# A minibinder against a Nonlabens dokdonensis homeodomain protein

The target was the homeodomain phBC6A51-type domain-containing protein from Nonlabens dokdonensis.

Target sequence: MHKHRTRKIFQRRMNEGLNIFDLIDSFSLDYSDIEIWVSDDRSFYLDYLKAIDITEKQDNFIKAYKRHLCNVSKACRKVNIHRSTYYDWKNKSDSFSNLVDSAREEMYDDIESILLNKIIVEGNTRLLMFYASTRMKDRGYGSTVIVKGDNRLIQGYSNKYSGMTIEQLDSKISELQDFKQ

Starting binder: MKFEDLTSDEQLFYRMNQANFLRDNGVEDPDDVSRDDIRALARTAEQFGFPRVAAVLRELLRQ

Predicted structure:
């Protein structure tokens, strides 16, 4: 199907009130395809925002929010709104609240992925000890486990990095890179 | 000292330390982090061997 015609058909069905997530699946699209159409076609962009129950001003805030590492004050300043407007939108719009929460979770995931890559590639033991103590608690690596069982975790990480062959390290990096995919 | 003066590893620690706090305490807005919370973040930075990060955090308390 021609890309221009596909956009027009998608836009029409979206305006008919069909669930946009079901529509994306039925057209075998991904969100990168939607991002291209939003960028290229203002009429599509405005209809898309209406379909997801977001105003253009709210979307401009979301873009600034992501760019400024989810700092509310900086994003508000960028798009010329008061901070109280942000809280009003969060309280009154589930769509806006969900987009804000999703942006924040994506940022946390990105920070964690970069930090793990630094730990594995560069062998920073301080970052490793910090990450194990704070994010691996559900695997028994919390501060209490560190006192009792953390000799095994600390020994395991120390032995793992200090005693790893180049082949073992490369295999672990490949595992992490596939996960980051 | 300012955040921009930190090394790459120190900046990552700063970001992850804050992200951990916000996530673990259900704080959605980094601007809602209290002065006592900033002190706690600085103590964590010292505990894990990041004294320059602790210095950056404590500088926020002087503003």
């Amino acid at each position: 199907m021609h890309k221009h015609r596909t956009r027009k058909i998608f836009q029409r069905r979206m305006n008919e009130g069909l669930n946009i997530f079901d529509l994306i699946d039925s057209f075998s699209l991904d969100y990168s395809d939607i991002e291209i159409w939003v960028s290229d076609d203002r009429s599509f962009y405005l209809d898309y925002l209406k379909a997801i129950d977001i105003t253009e001003k709210q979307d401009n805030f979301i873009k600034a929010y992501k760019r400024h590492l989810c700092n509310v004050s900086k994003a508000c300043r960028k798009v010329n709104i008061h901070r109280s407007t942000y809280y009003d939108w969060k309280n009154k719009s589930d769509s806006f609240s969900n987009l804000v929460d999703s942006a924040r979770e994506e940022m946390y995931d990105d920070i964690e992925s970069i930090l793990l890559n630094k730990i594995i590639v560069e062998g920073n033991t301080r970052l490793l000890m910090f990450y194990a103590s704070t994010r691996m608690k559900d695997r028994g690596y919390g501060s209490t486990v560190i006192v009792k069982g953390d000799n095994r975790l600390i020994q395991g990480y120390s032995n793992k990095y200090s005693g790893m062959t180049i082949e073992q390290l490369d295999s672990k990096i490949s595992e992490l890179q596939d996960f980051k995919q | 000292m300012k955040f921009e003066d930190l090394t790459s590893d120190e900046q990552l620690f700063y970001r992850m330390n804050q992200a951990n706090f916000l996530r673990d305490n259900g704080v959605e807005d980094p601007d809602d982090v209290s002065r006592d919370d900033i002190r706690a973040l600085a103590r964590t930075a010292e505990q894990f061997g990041f004294p320059r990060v602790a210095a950056v955090l404590r500088e926020l308390l002087r503003q």

All structures and binding effects described here, however plausible, were computed rather than measured.

## The surface around target Leu127 and Phe130

The first round changed binder Phe50 to His, and predicted binding was weaker than for the parent, meaning the best design so far. From its loop, Phe50 had rested against target Arg126 and Leu127, whereas histidine reached only Arg126. The smaller, more polar ring was probably a poorer partner for leucine.

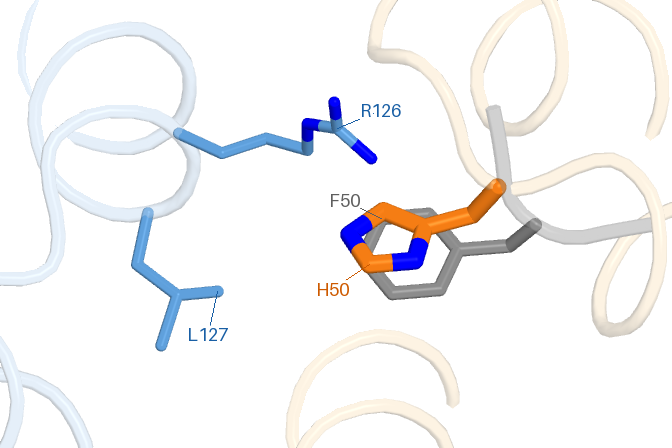
Phe50 to His beside Arg126 and Leu127, with the old side chain gray, the new one orange and target residues blue. Throughout, dashed lines are the polar contacts of just the one model drawn; only those that persist from model to model count as bonds in the text.

Changing binder Met16 to Ser left predicted affinity about level. This first-helix methionine had touched target Ile111, Glu112, Leu115, Phe130, Tyr131 and Arg135, of which serine retained only Phe130. The contacts did not explain why so much packing could be spared, and the parent was kept.

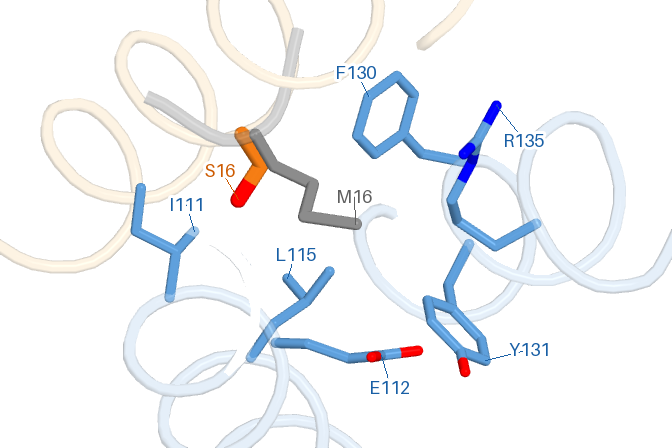
Met16 to Ser, with target Ile111, Glu112, Leu115, Phe130, Tyr131 and Arg135.

With binder Asn17 changed to Leu, computed binding went down. Both side chains lay against target Phe130, so the greasier leucine found no new partner. Binder Met16 lost touch with target Tyr131 while binder Asp29 gained hydrogen bonds to target Ser73, leaving the cause unclear.

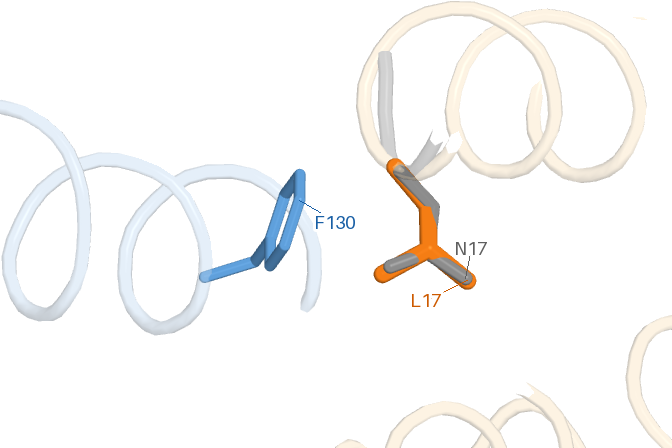
Asn17 to Leu next to target Phe130.

## The target's C-terminal end and Arg135

The next round took binder Gln18 to Trp, and predicted affinity rose. Glutamine had made no lasting contact from this first-helix position, but tryptophan lay against target Phe179 and Lys180. Hydrogen bonds also appeared from binder Ser8 to target Asp170, and from binder Arg15 to the backbone of target Ile173 and Leu176. The broad ring may have given the target's tail a surface to settle on. This design became the parent.

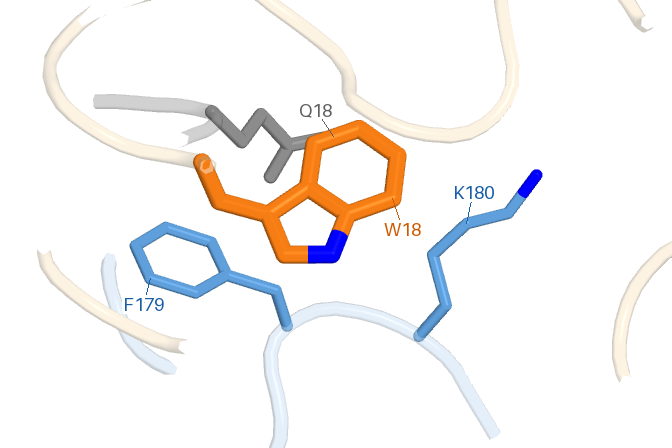
Gln18 to Trp, with target Phe179 and Lys180.

Binder Tyr14 to Leu came out far behind in the prediction. The tyrosine, also on the first helix, had hydrogen-bonded to target Asp178, while leucine had no regular partner. Binder Leu22 also parted from target Phe179, and binder Asn20 lost its hydrogen bond to target Arg135. Tyrosine's reach and hydroxyl probably helped to hold the tail.

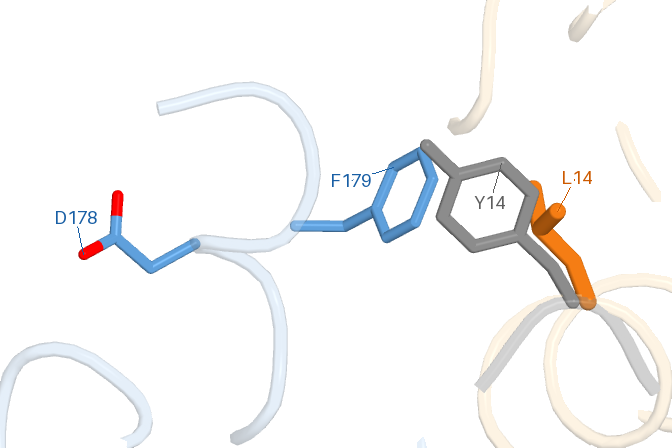
Tyr14 to Leu near target Asp178 and Phe179.

When binder Asn20 was changed to Trp, predicted affinity fell. Asparagine had hydrogen-bonded to target Thr134 and Arg135. Tryptophan touched both and spread over target Leu115, Phe130 and Tyr131, but formed neither bond. Wider packing apparently did not repay the loss of a compact polar fit.

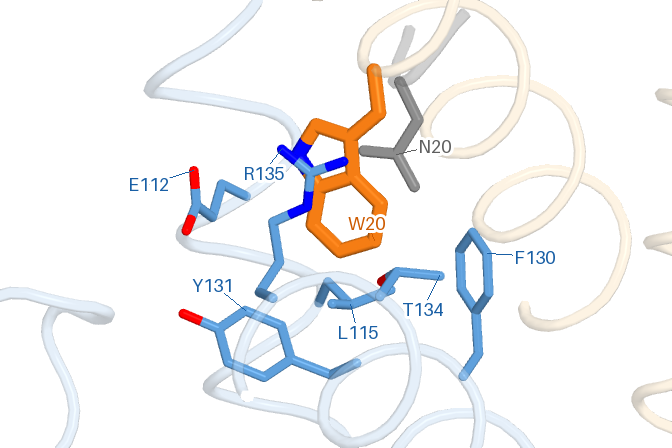
Asn20 to Trp among target Glu112, Leu115, Phe130, Tyr131, Thr134 and Arg135.

Computed binding held roughly steady when binder Phe3 became Asn. Near the binder's N-terminus, phenylalanine had leaned on target Asp178, whereas asparagine merely grazed target Lys180. The ring seemed to contribute little, and the change was not adopted.

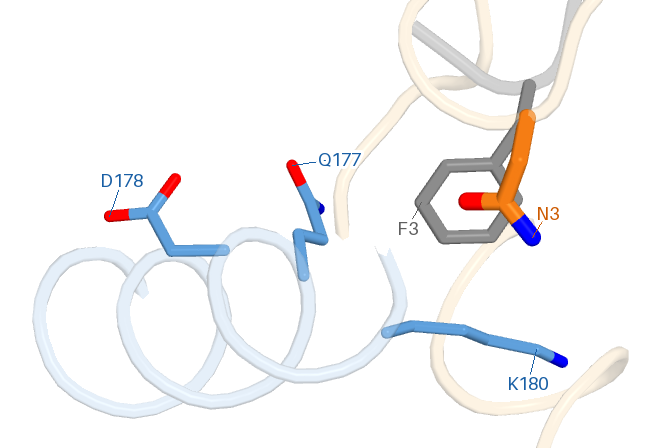
Phe3 to Asn, with target Gln177, Asp178 and Lys180.

Binder Ser8 to Gln likewise made little difference to predicted affinity. Serine had hydrogen-bonded to target Lys118 and Asp170; the longer glutamine still touched Asp170 but bonded to target Ser174 instead. One polar arrangement seemed as serviceable as the other, and Ser8 stayed.

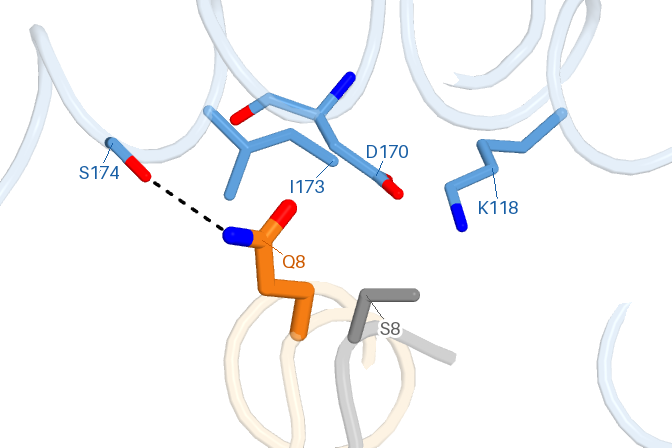
Ser8 to Gln beside target Lys118, Asp170, Ile173 and Ser174.

Changing binder Asp24 to Ser made predicted binding much weaker. The first-helix aspartate had formed a salt bridge with target Arg135, which neutral serine could not replace. The neighboring bridge from binder Arg23 to target Glu112 also disappeared, suggesting that these charges worked as a network.

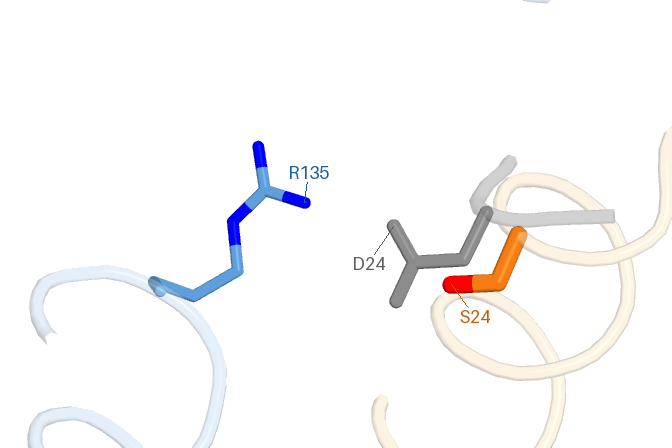
Asp24 to Ser opposite target Arg135.

## The central patch and its borders

Binder Leu12 to Phe sent computed binding sharply down. Leucine had nestled against target Ile114, Leu115, Lys118 and Ile173. Phenylalanine exchanged Ile173 for Ile111 and Leu127, but binder Ser8 lost its hydrogen bonds and binder Asp9 left target Leu127. The rigid ring may have crowded this end of the first helix.

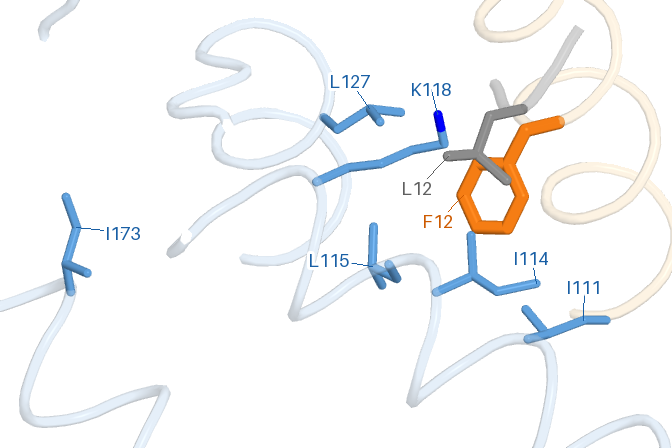
Leu12 to Phe among target Ile111, Ile114, Leu115, Lys118, Leu127 and Ile173.

Predicted affinity was far lower with binder Arg23 changed to Tyr. Both residues lay against target Tyr108, but only arginine formed a salt bridge with target Glu112. That attraction apparently mattered more than any repulsion from target Arg135 nearby.

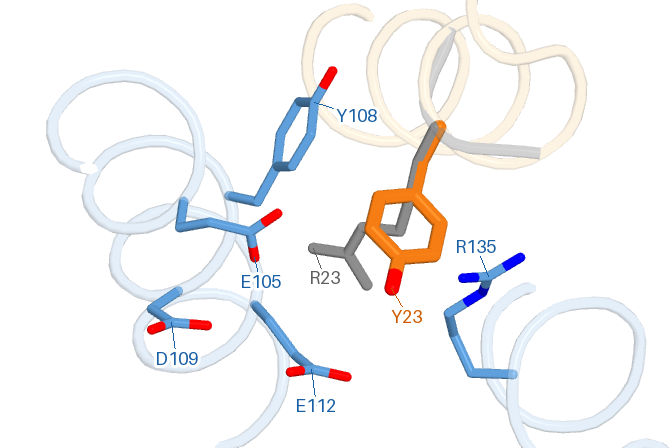
Arg23 to Tyr, with target Glu105, Tyr108, Asp109, Glu112 and Arg135.

The round that changed binder Phe48 to Leu came out well behind in the prediction. From the second helix, phenylalanine had covered target Met129, Phe130 and Ser133; leucine met only Phe130. Binder Phe13 also slipped off target Leu127. This surface probably needed the breadth of a ring as well as hydrophobicity.

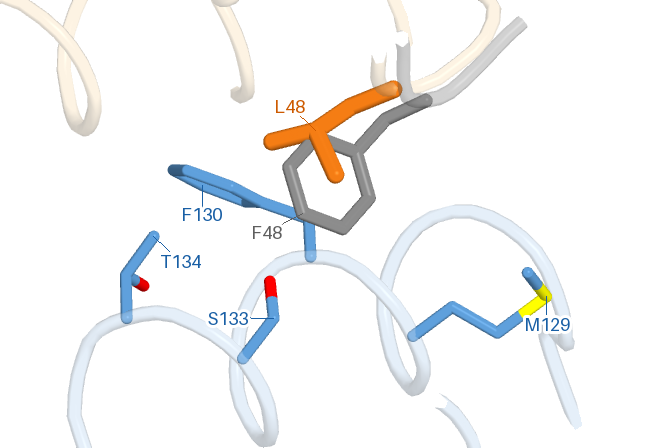
Phe48 to Leu against target Met129, Phe130, Ser133 and Thr134.

Binder Gln63 to Lys left computed binding essentially unchanged and was set aside. The terminal glutamine had only brushed target Gln181, and lysine found no consistent partner, so little seemed to be at stake there.

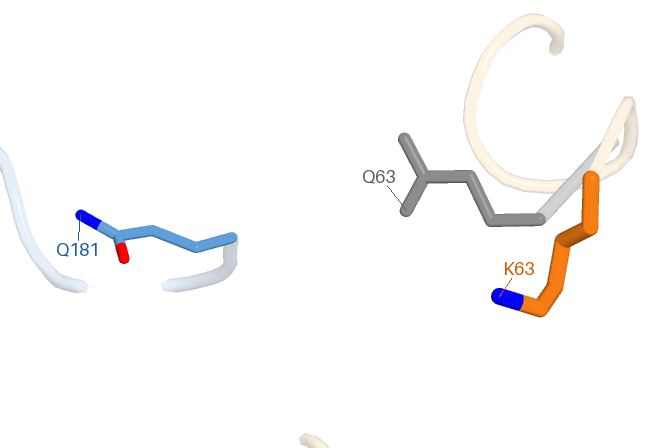
Gln63 to Lys near target Gln181.

With binder Phe13 changed to Met, predicted affinity was again similar to the parent's. Methionine preserved phenylalanine's packing against target Leu127 and Phe130, suggesting that a flexible nonpolar chain could stand in for this first-helix ring. Phe13 was retained.

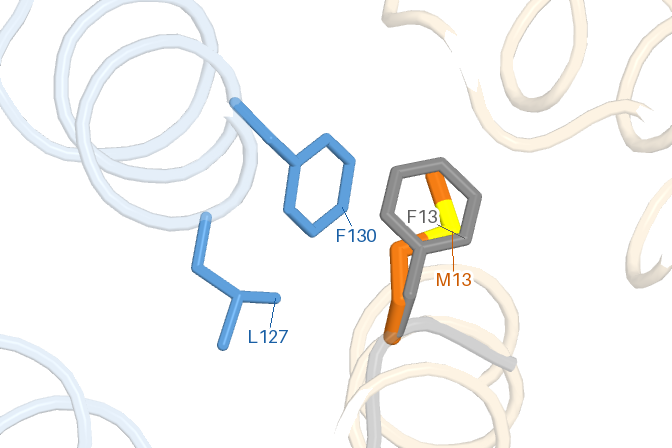
Phe13 to Met beside target Leu127 and Phe130.

## The binder's acidic loop and first helix

Binder Asp31 to Glu came out ahead in the prediction. In the loop after the first helix, aspartate had hydrogen-bonded to target Ser73. Glutamate rested against that serine and formed a salt bridge with target Arg77, probably because its extra methylene brought the charge within reach. Although binder Arg15 lost its hydrogen bonds to the target's tail, this design, carrying Trp18 and Glu31, became the parent.

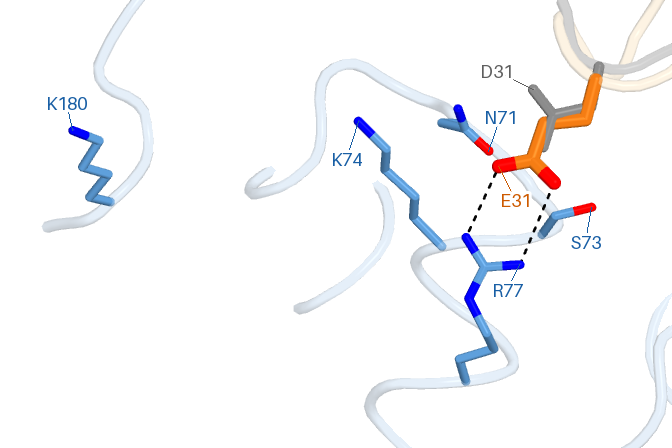
Asp31 to Glu, with target Asn71, Ser73, Lys74, Arg77 and Lys180.

Changing binder Phe13 to Arg made predicted affinity fall steeply. The variant could not be placed reliably on the target, so its contacts were unknown. Since methionine had been tolerated, the likely difficulty was a charge on the nonpolar surface of target Leu127 and Phe130.

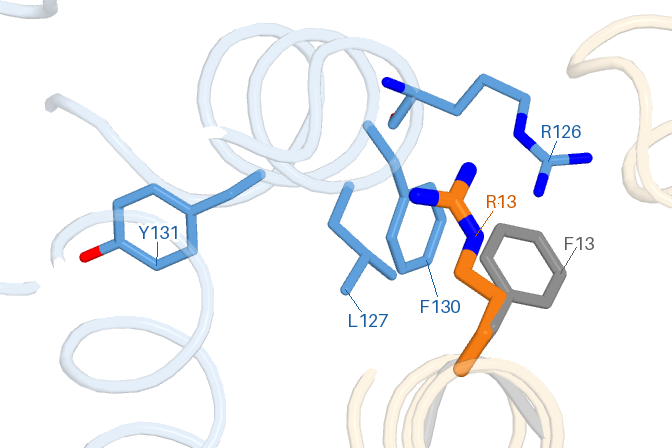
Phe13 to Arg, with the variant overlaid on the parent's pose near target Arg126, Leu127, Phe130 and Tyr131.

For binder Glu28 to Arg, predicted binding was much weaker. The loop glutamate had made a hydrogen bond to target Tyr86 and a salt bridge with target Lys90, despite lying near acidic target Asp101. Arginine paired with Asp101 and made a backbone hydrogen bond with target Arg104, but also approached that residue's positive charge. The binder moved, and its Asp29 lost hold of target Val72 and Ser73. The new salt bridge apparently came at the expense of the loop's wider fit.

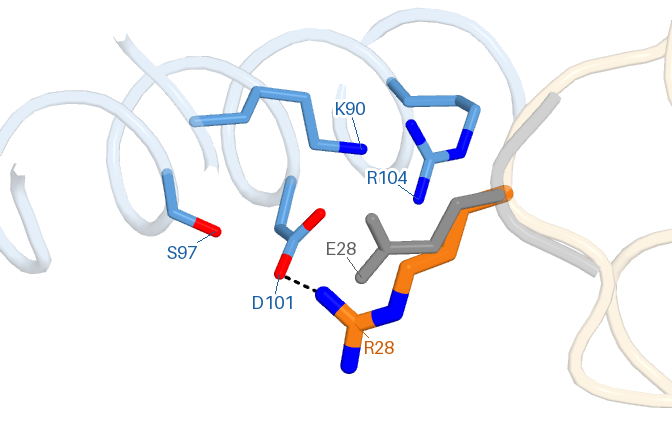
Glu28 to Arg, with the old binder overlaid on the new pose near target Lys90, Ser97, Asp101 and Arg104.

Binder Arg23 to Trp drove computed binding far down. In this parent, arginine had formed salt bridges with target Glu105, Asp109 and Glu112 while lying against target Tyr108. Tryptophan touched Glu105 and Tyr108 but offered no charge. As with tyrosine, aromatic packing seemed a poor substitute for a cation beside this acidic cluster.

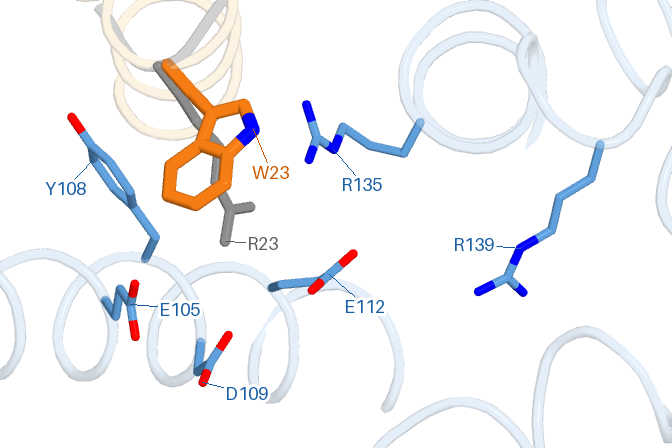
Arg23 to Trp among target Glu105, Tyr108, Asp109, Glu112, Arg135 and Arg139.

## What the target wants from a binder

The best design combined Gln18 to Trp with Asp31 to Glu. Its predicted binding was far stronger than the starting binder's, and its interface was modelled with confidence.

Final binder: MKFEDLTSDEQLFYRMNWANFLRDNGVEDPEDVSRDDIRALARTAEQFGFPRVAAVLRELLRQ

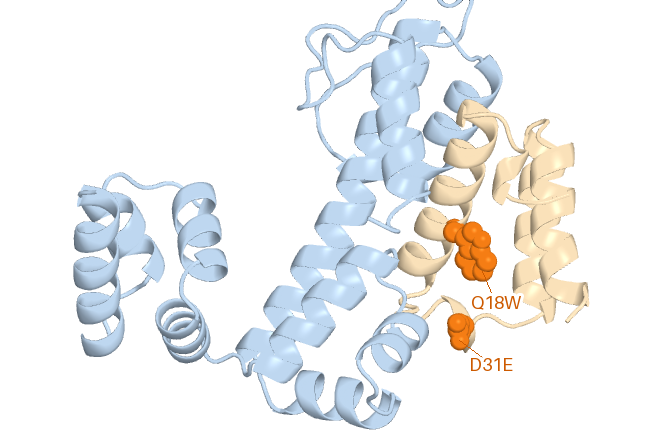
The whole final complex, with the target pale blue, the binder pale orange and side chains that differ from the start as orange spheres.

On the target's nonpolar surface, from Ile114 to Phe130, the predictions favored fitted hydrophobic side chains in the binder: leucine at 12, phenylalanine or methionine at 13, and phenylalanine at 48 and 50. Around that surface they favored polar and charged partners: binder Asn20 for target Thr134 and Arg135, binder Asp24 for Arg135, and binder Arg23 for the acidic cluster around target Glu112. The binder's loop did best with glutamates at 28 and 31, facing target Lys90 and Arg77.

Binder Tyr14 and Trp18 were also favored, although their contacts with the target's tail were absent from the final model, leaving their role less certain. Binder positions 3, 8, 16 and 63 tolerated the substitutions tried.

The predictions argued against extra bulk at binder positions 12 and 20, leucine at 14, 17 or 48, histidine at 50, arginine at 13 or 28, and removing the charge at 23 or 24.